Fitting a nanobody to thioredoxin

A tryptophan sits immediately before the catalytic cysteine motif of thioredoxin, a small redox protein. Its broad aromatic ring is the landmark of the site explored here, on a thioredoxin from the Dictyosteliales.

Target sequence: MTFSEPQNTTEYNQIFASADVAIVYLTATWCGPCRAIAPVFSRLANENPEIAFIKVDVDKCHDLPLASSVTGVPTFVAFRTKVEVDRKTGASPAAIEGLIKLLK

Starting nanobody: QVKLQESGGGLVQPGGSLRLSCASSVPLTPDYTLGWYRQAPGKQRELVAGITSSGGTSYADSVKGRFTISRDDAKNTVFLQMNSLTTEDTAVYYCNAIRYGPDVDWNYWGQGTQVTVSS

The two are predicted to dock like this:
Amino acid sequence: MTFSEPQNTTEYNQIFASADVAIVYLTATWCGPCRAIAPVFSRLANENPEIAFIKVDVDKCHDLPLASSVTGVPTFVAFRTKVEVDRKTGASPAAIEGLIKLLK
Amino acid sequence: QVKLQESGGGLVQPGGSLRLSCASSVPLTPDYTLGWYRQAPGKQRELVAGITSSGGTSYADSVKGRFTISRDDAKNTVFLQMNSLTTEDTAVYYCNAIRYGPDVDWNYWGQGTQVTVSS
Repeated sequence: MTFSEPQNTTEYNQIFASADVAIVYLTATWCGPCRAIAPVFSRLANENPEIAFIKVDVDKCHDLPLASSVTGVPTFVAFRTKVEVDRKTGASPAAIEGLIKLLK
Repeated sequence: QVKLQESGGGLVQPGGSLRLSCASSVPLTPDYTLGWYRQAPGKQRELVAGITSSGGTSYADSVKGRFTISRDDAKNTVFLQMNSLTTEDTAVYYCNAIRYGPDVDWNYWGQGTQVTVSS
């Protein structure tokens, strides 16, 4: 299982540095749609252990450029070898599934 | 794209007052919750005050009774009146707007304005 929830930008950078394939989930505590999709994100992380699933709170990691650059949450960003390959905004299980397919 | 621009910061002596303004590039409709945050060097950014479209306000304990948030939707502007300032209030102050939607919530920040309280 490669689900993680860094509490600050330093922890994020350490986790991201060791990940070849990742989906970064940008979320916030004030975000209702984020609460709805969070269980789906966790389930898909368990089902796809080869992908790093990283849950990032945009307020806790506000100095992270990726977190500060998004205006909509939830946003899911797919990375391969540290390069963004796609992103999806909105609480859609199908969107996350699509990112997983792209990374496999 | 919502753009927020803060103004009204500056240097003030302890006990003094400042009024911050934040202009929005779009109407601040009933869907927006507005706020002011601040960040001192080496510290985490913290909520100072918030105001809903219905006028409900909230304040950090450290500023209650001294700071007042208000909004003027006709001018697309939110304000922070800061009274009885102390050196602990020195920070960059950021305007924030959140619009709640059914499957996405939108979050916008200004670039910040410096407030320095120094004798």

All structures and binding effects here are computed predictions, not experimental measurements. Numbering runs sequentially along each chain, rather than by an antibody scheme.

The starting binder lays its CDR3 loop across the target's Trp30 to Pro33, making backbone hydrogen bonds with target Thr71, Val73 and Ala91. Each round applies substitutions to the incumbent, the best design so far.

1. Problem: What does Val104Gln/Asp105Tyr do in CDR3? Solution: It ranks lower. Binder Val104 rests against target Gly72 and Thr89, while Asp105 fits against target Trp30, Cys31 and Pro33 and hydrogen-bonds to the Gly32 and Val73 backbones. The variant has no reliable pose, so crowding by the larger side chains is only a guess.

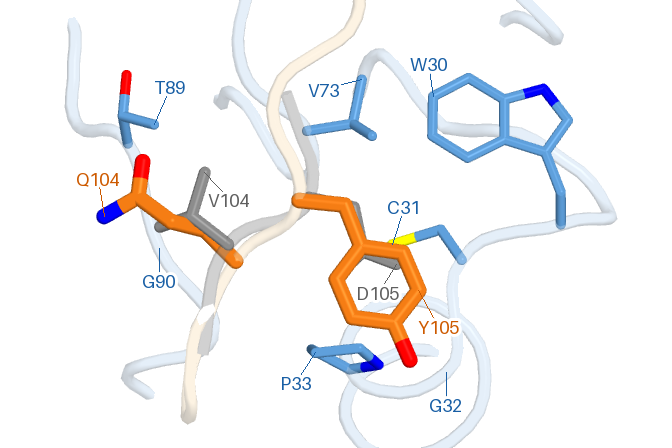
Val104Gln/Asp105Tyr near target Trp30, Pro33, Val73 and Thr89, with old side chains gray, new ones orange and target residues blue. In every panel, a dashed line is a polar contact in that particular model; the discussion ignores those that don't recur across predictions.

2. Problem: How does Asp105Glu/Tyr108Asp fare in the same loop? Solution: It comes out behind in the prediction. Glutamate keeps the charge at binder position 105 but reaches farther, and aspartate replaces a ring that lies against target Thr71. The model cannot place this binder confidently, and either substitution could be responsible.

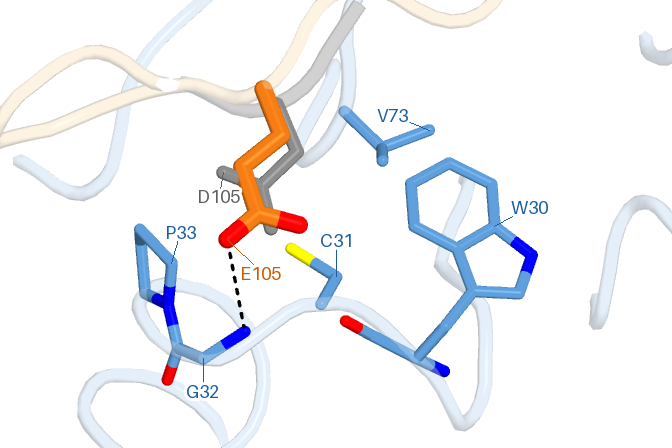
Asp105Glu with target Trp30, Cys31, Pro33 and Val73.

3. Problem: What follows from Trp106Ser/Tyr108Gln, also in CDR3? Solution: The pair is predicted to be deleterious. Binder Trp106 covers target Thr71 and Gly72, with Tyr108 also meeting Thr71. Smaller polar side chains plausibly bury less surface, though no dependable arrangement emerges to show it.

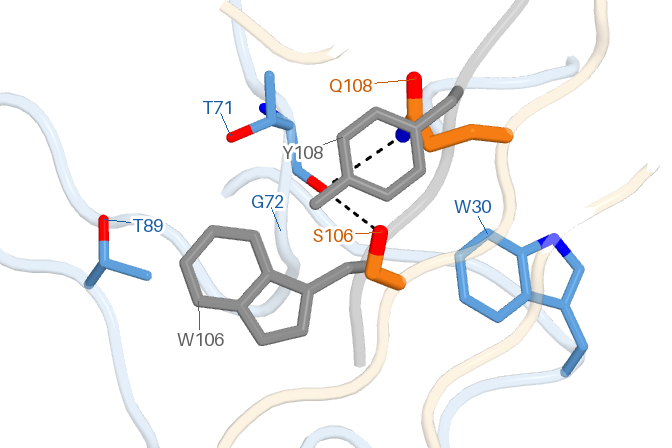
Trp106Ser/Tyr108Gln with target Trp30, Thr71, Gly72 and Thr89.

4. Problem: How do two CDR3 phenylalanines, Gly101Phe/Asp105Phe, compare? Solution: The variant is less likely to bind, by the model, and its placement is uncertain. Binder Gly101 only grazes target Pro33, whereas Asp105 nestles against target Trp30 and Cys31. Every enlargement at 105 so far has accompanied a setback, hinting at limited room.

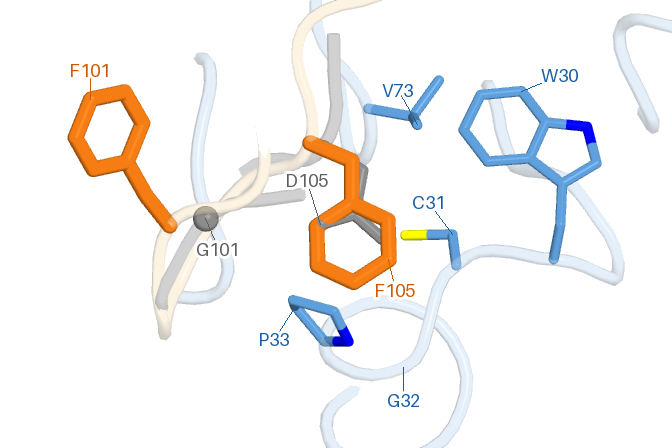
Gly101Phe/Asp105Phe with target Trp30, Cys31, Pro33 and Val73.

5. Problem: What about Tyr100His/Gly101Leu, earlier in CDR3? Solution: It ranks higher and becomes the incumbent. Before and after, binder positions 100 and 101 merely brush target Trp30 and Pro33, respectively. Elsewhere, binder Val104 trades target Thr89 for Val73, and Trp106 picks up Thr89. Binder Asp105 loses its bond to target Gly32, and Tyr108 leaves target Thr71. The benefit may come from the loop settling differently.

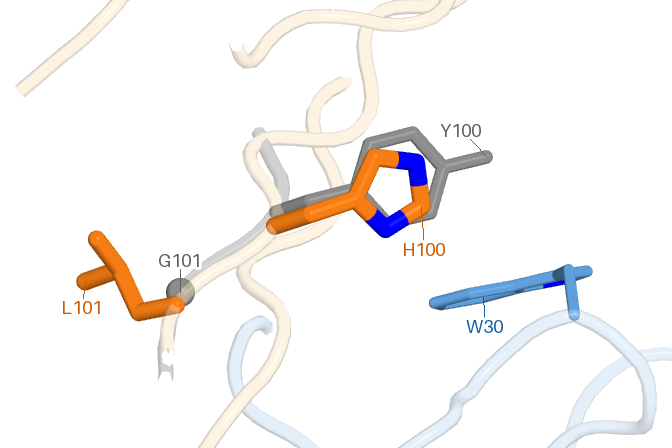
Tyr100His/Gly101Leu with target Trp30.

6. Problem: What happens with Val104Tyr/Asn107Lys in CDR3? Solution: It falls far behind in the prediction, with no trustworthy pose. Binder Val104 sits against target Gly72 and Val73, where a ring may not fit. Binder Asn107 leans on target Trp30 and bonds backbone to backbone with Thr71, so the longer, charged lysine might also disturb the fit.

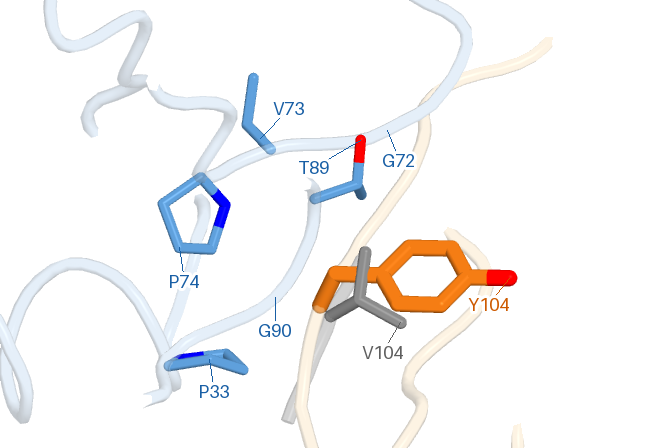
Val104Tyr with target Gly72, Val73, Pro74 and Thr89.

7. Problem: Where does Pro102His/Asp103Gln, mid-CDR3, leave the design? Solution: It is predicted to weaken binding. Binder position 102 still skims target Pro33, and 103 keeps its backbone bond to target Ala91, while framework Arg45 loses touch with target His62. Removing proline may loosen the loop, but the contacts offer no clear cause.

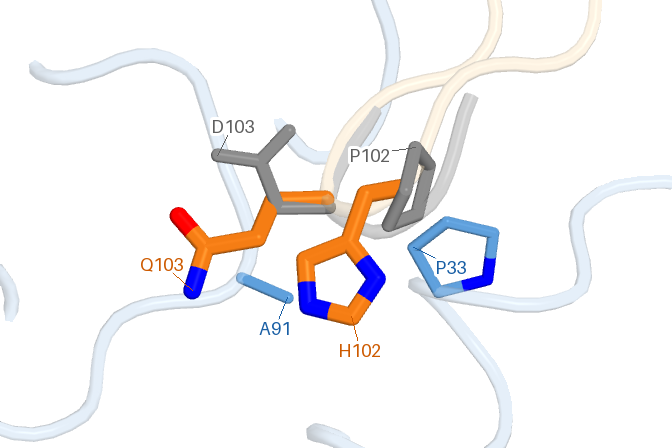
Pro102His/Asp103Gln with target Pro33 and Ala91.

8. Problem: How does the CDR3 pair Asp105Ala/Asn107Arg rank? Solution: It comes out ahead in the prediction and is carried forward. Binder Ala105 gives up target Pro33 but retains Trp30, Cys31 and the backbone bond to Val73. Binder Arg107 preserves the contact with target Trp30 and the backbone bond to Thr71, adding a salt bridge to target Asp59. Framework Gln44 replaces Arg45 against target His62. Both the new charge pair and the removal of a carboxylate from a snug spot could help.

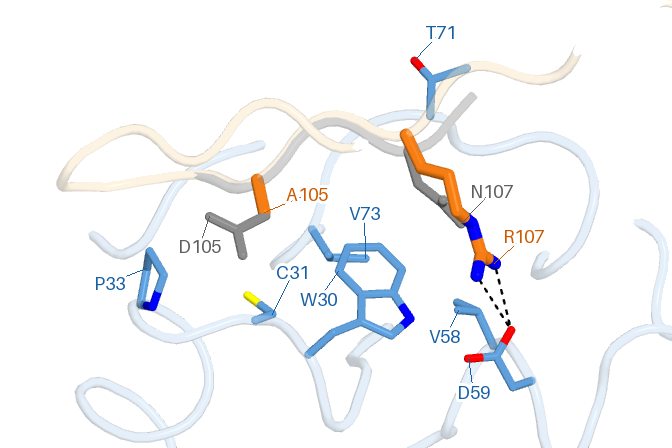
Asp105Ala/Asn107Arg with target Trp30, Cys31, Asp59, Thr71 and Val73.

9. Problem: What is the effect of Leu28Phe/Ser53Gly, in CDR1 and CDR2? Solution: The pair is predicted to be beneficial, giving a new incumbent. Neither binder position holds a lasting contact with the target before or after, and framework Gln44 leaves target His62. The contacts do not explain the gain.

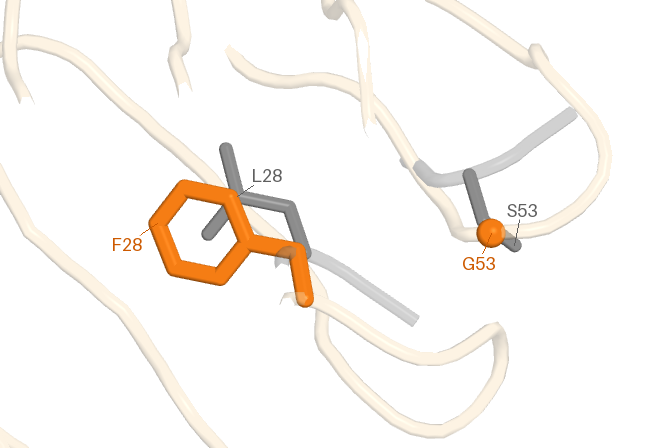
Leu28Phe/Ser53Gly, with no target residue near enough to draw.

10. Problem: Does Tyr32Trp/Gly56Arg, in those same loops, change anything? Solution: It is predicted to be neutral, so the incumbent stays. The binder gains a larger ring and a positive charge, but like the residues they replace, neither engages the target consistently.

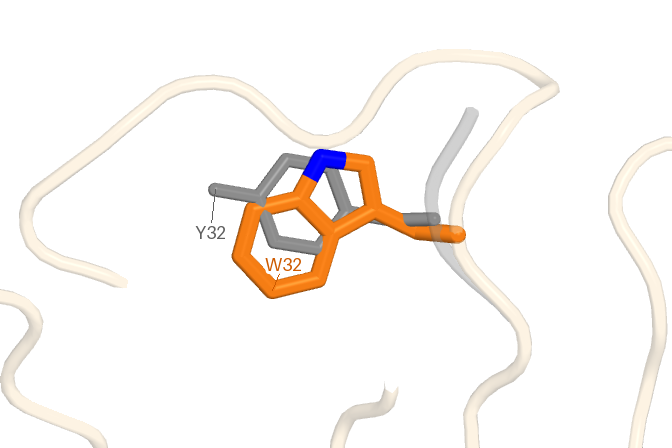
Tyr32Trp, with no target residue close enough to show.

11. Problem: What if the CDR1 partner changes, giving Thr33Asp/Gly56Arg? Solution: The variant ranks about level and is not kept. Both binder positions remain without stable target contacts, which may be why the added charges matter little.

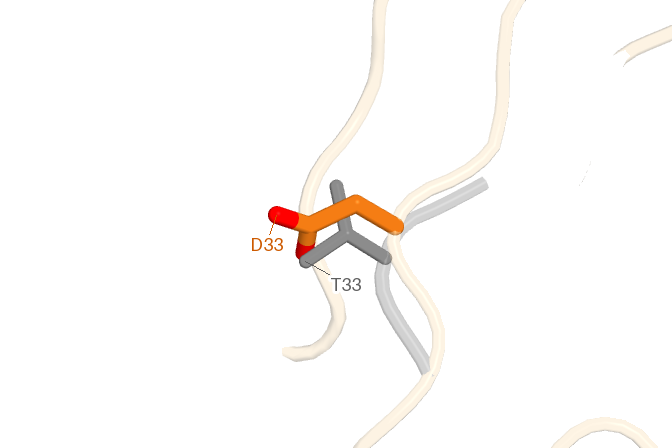
Thr33Asp, with no target residue in drawing range.

12. Problem: And Thr33Asp/Ser58Asn, again spanning CDR1 and CDR2? Solution: The prediction is essentially unchanged, and the incumbent remains. Binder position 58 swaps one polar side chain for another, and neither it nor binder position 33 finds a regular partner on the target.

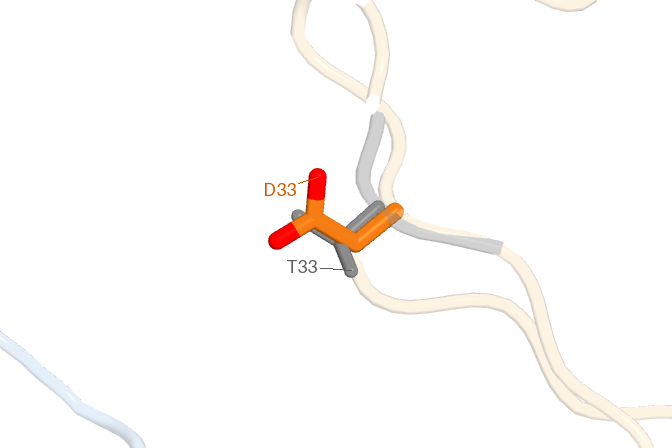
Thr33Asp, without any nearby target residue to draw.

13. Problem: Back in CDR3, how does Ile98Ser/Leu101Ile do? Solution: It ranks far lower. Binder Ile98 packs against target Trp30, a contact that serine fails to hold. Binder position 101 grazes target Pro33 either way, and Tyr108 regains target Thr71. Lost hydrophobic cover for the tryptophan is the likeliest cause, although the substitutions are not tested separately.

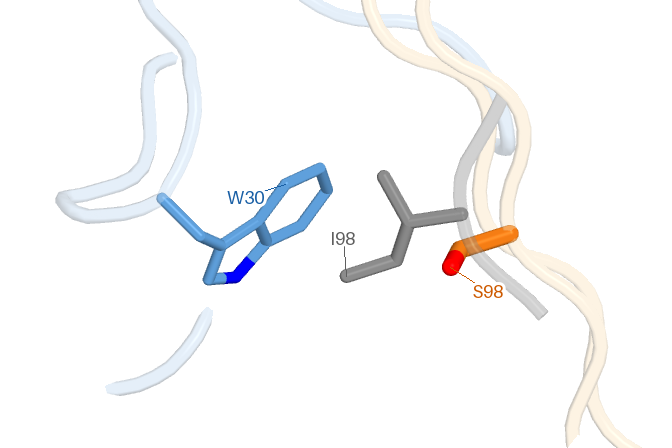
Ile98Ser with target Trp30.

14. Problem: What comes of Ala105Asp/Arg107Thr in CDR3? Solution: It is predicted to weaken binding greatly. Binder Asp105 makes the same contacts as alanine. Binder Thr107 packs against target Trp30 and Thr71 and keeps its backbone bond, but the salt bridge to target Asp59 disappears. That loss, the restored negative charge, or both may account for the drop.

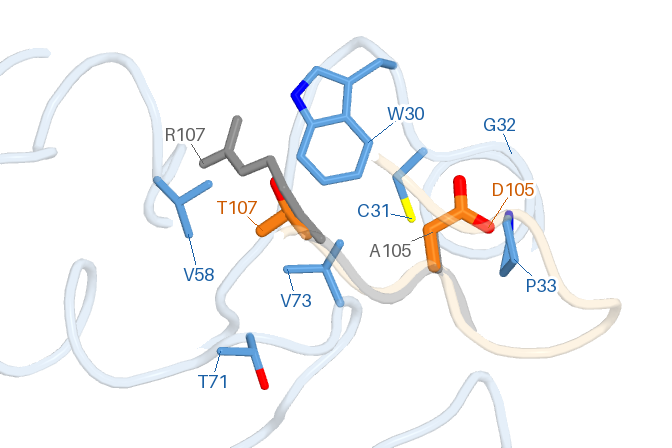
Ala105Asp/Arg107Thr with target Trp30, Cys31, Thr71 and Val73.

15. Problem: How does Ala105Asp/Arg107Asn, restoring both starting residues, compare? Solution: It is much less likely to bind, by the model. Binder Asp105 recovers target Pro33 and both positions keep their backbone bonds, but Asn107 forms no salt bridge with target Asp59. The reversal supports the alanine and arginine as a pair without dividing the credit.

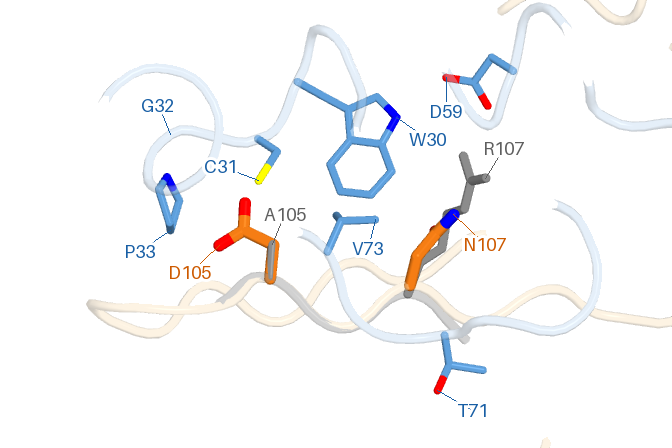
Ala105Asp/Arg107Asn with target Trp30, Pro33, Asp59, Thr71 and Val73.

16. Problem: What does Thr33Asp/Arg107Tyr bring to CDR1 and CDR3? Solution: It ranks lower. Binder Tyr107 keeps the contact with target Trp30 and the backbone bond to Thr71, spreads across target Val70 to Val73, and adds a hydrogen bond to the Val70 backbone. However, the salt bridge to target Asp59 is gone. Since binder Asp33 stays out of contact and appeared in neutral rounds, the result suggests that extra packing does not replace the charge pair.

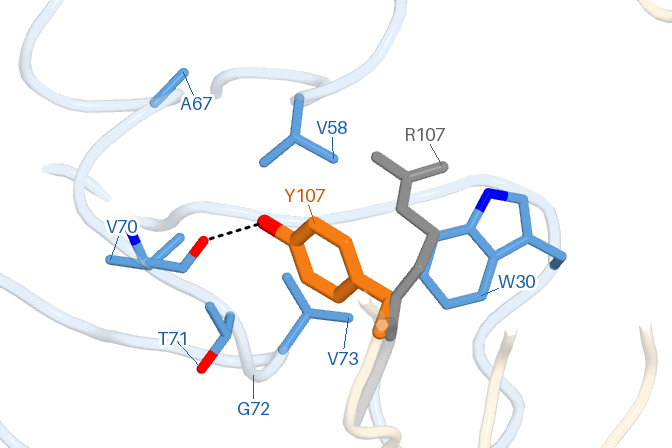
Arg107Tyr with target Trp30, Val70, Thr71, Gly72 and Val73.

The best design is the incumbent from round 9, which ranks far above the start and has a confidently predicted interface. It carries Leu28Phe/Ser53Gly/Tyr100His/Gly101Leu/Asp105Ala/Asn107Arg.

Final nanobody: QVKLQESGGGLVQPGGSLRLSCASSVPFTPDYTLGWYRQAPGKQRELVAGITGSGGTSYADSVKGRFTISRDDAKNTVFLQMNSLTTEDTAVYYCNAIRHLPDVAWRYWGQGTQVTVSS

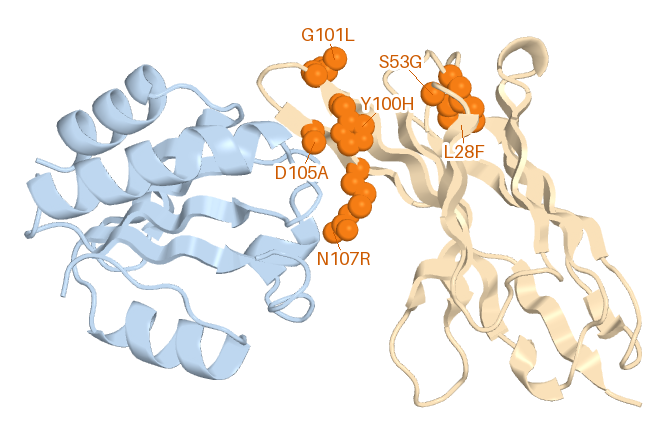
The whole final complex, with the target pale blue, the binder pale orange and side chains that differ from the start as orange spheres.

For this target, the predictions favor a CDR3 whose backbone at 103, 105 and 107 hydrogen-bonds to target Ala91, Val73 and Thr71, respectively. Around target Trp30, they favor a hydrophobic isoleucine at binder position 98, a small uncharged alanine at 105, and an arginine at 107 that reaches target Asp59. A compact valine at 104 and a broad tryptophan at 106 cover target Gly72 and its surroundings. The tested CDR1 and CDR2 positions make no lasting target contacts.

The predictions disfavor variants with larger residues at binder positions 104 or 105, serine at 98 or 106, or a neutral replacement for Arg107. Positive charge alone is no guarantee, since the variant with lysine at 107 and tyrosine at 104 ranks far lower. Because every round pairs substitutions, each single-position preference remains an inference.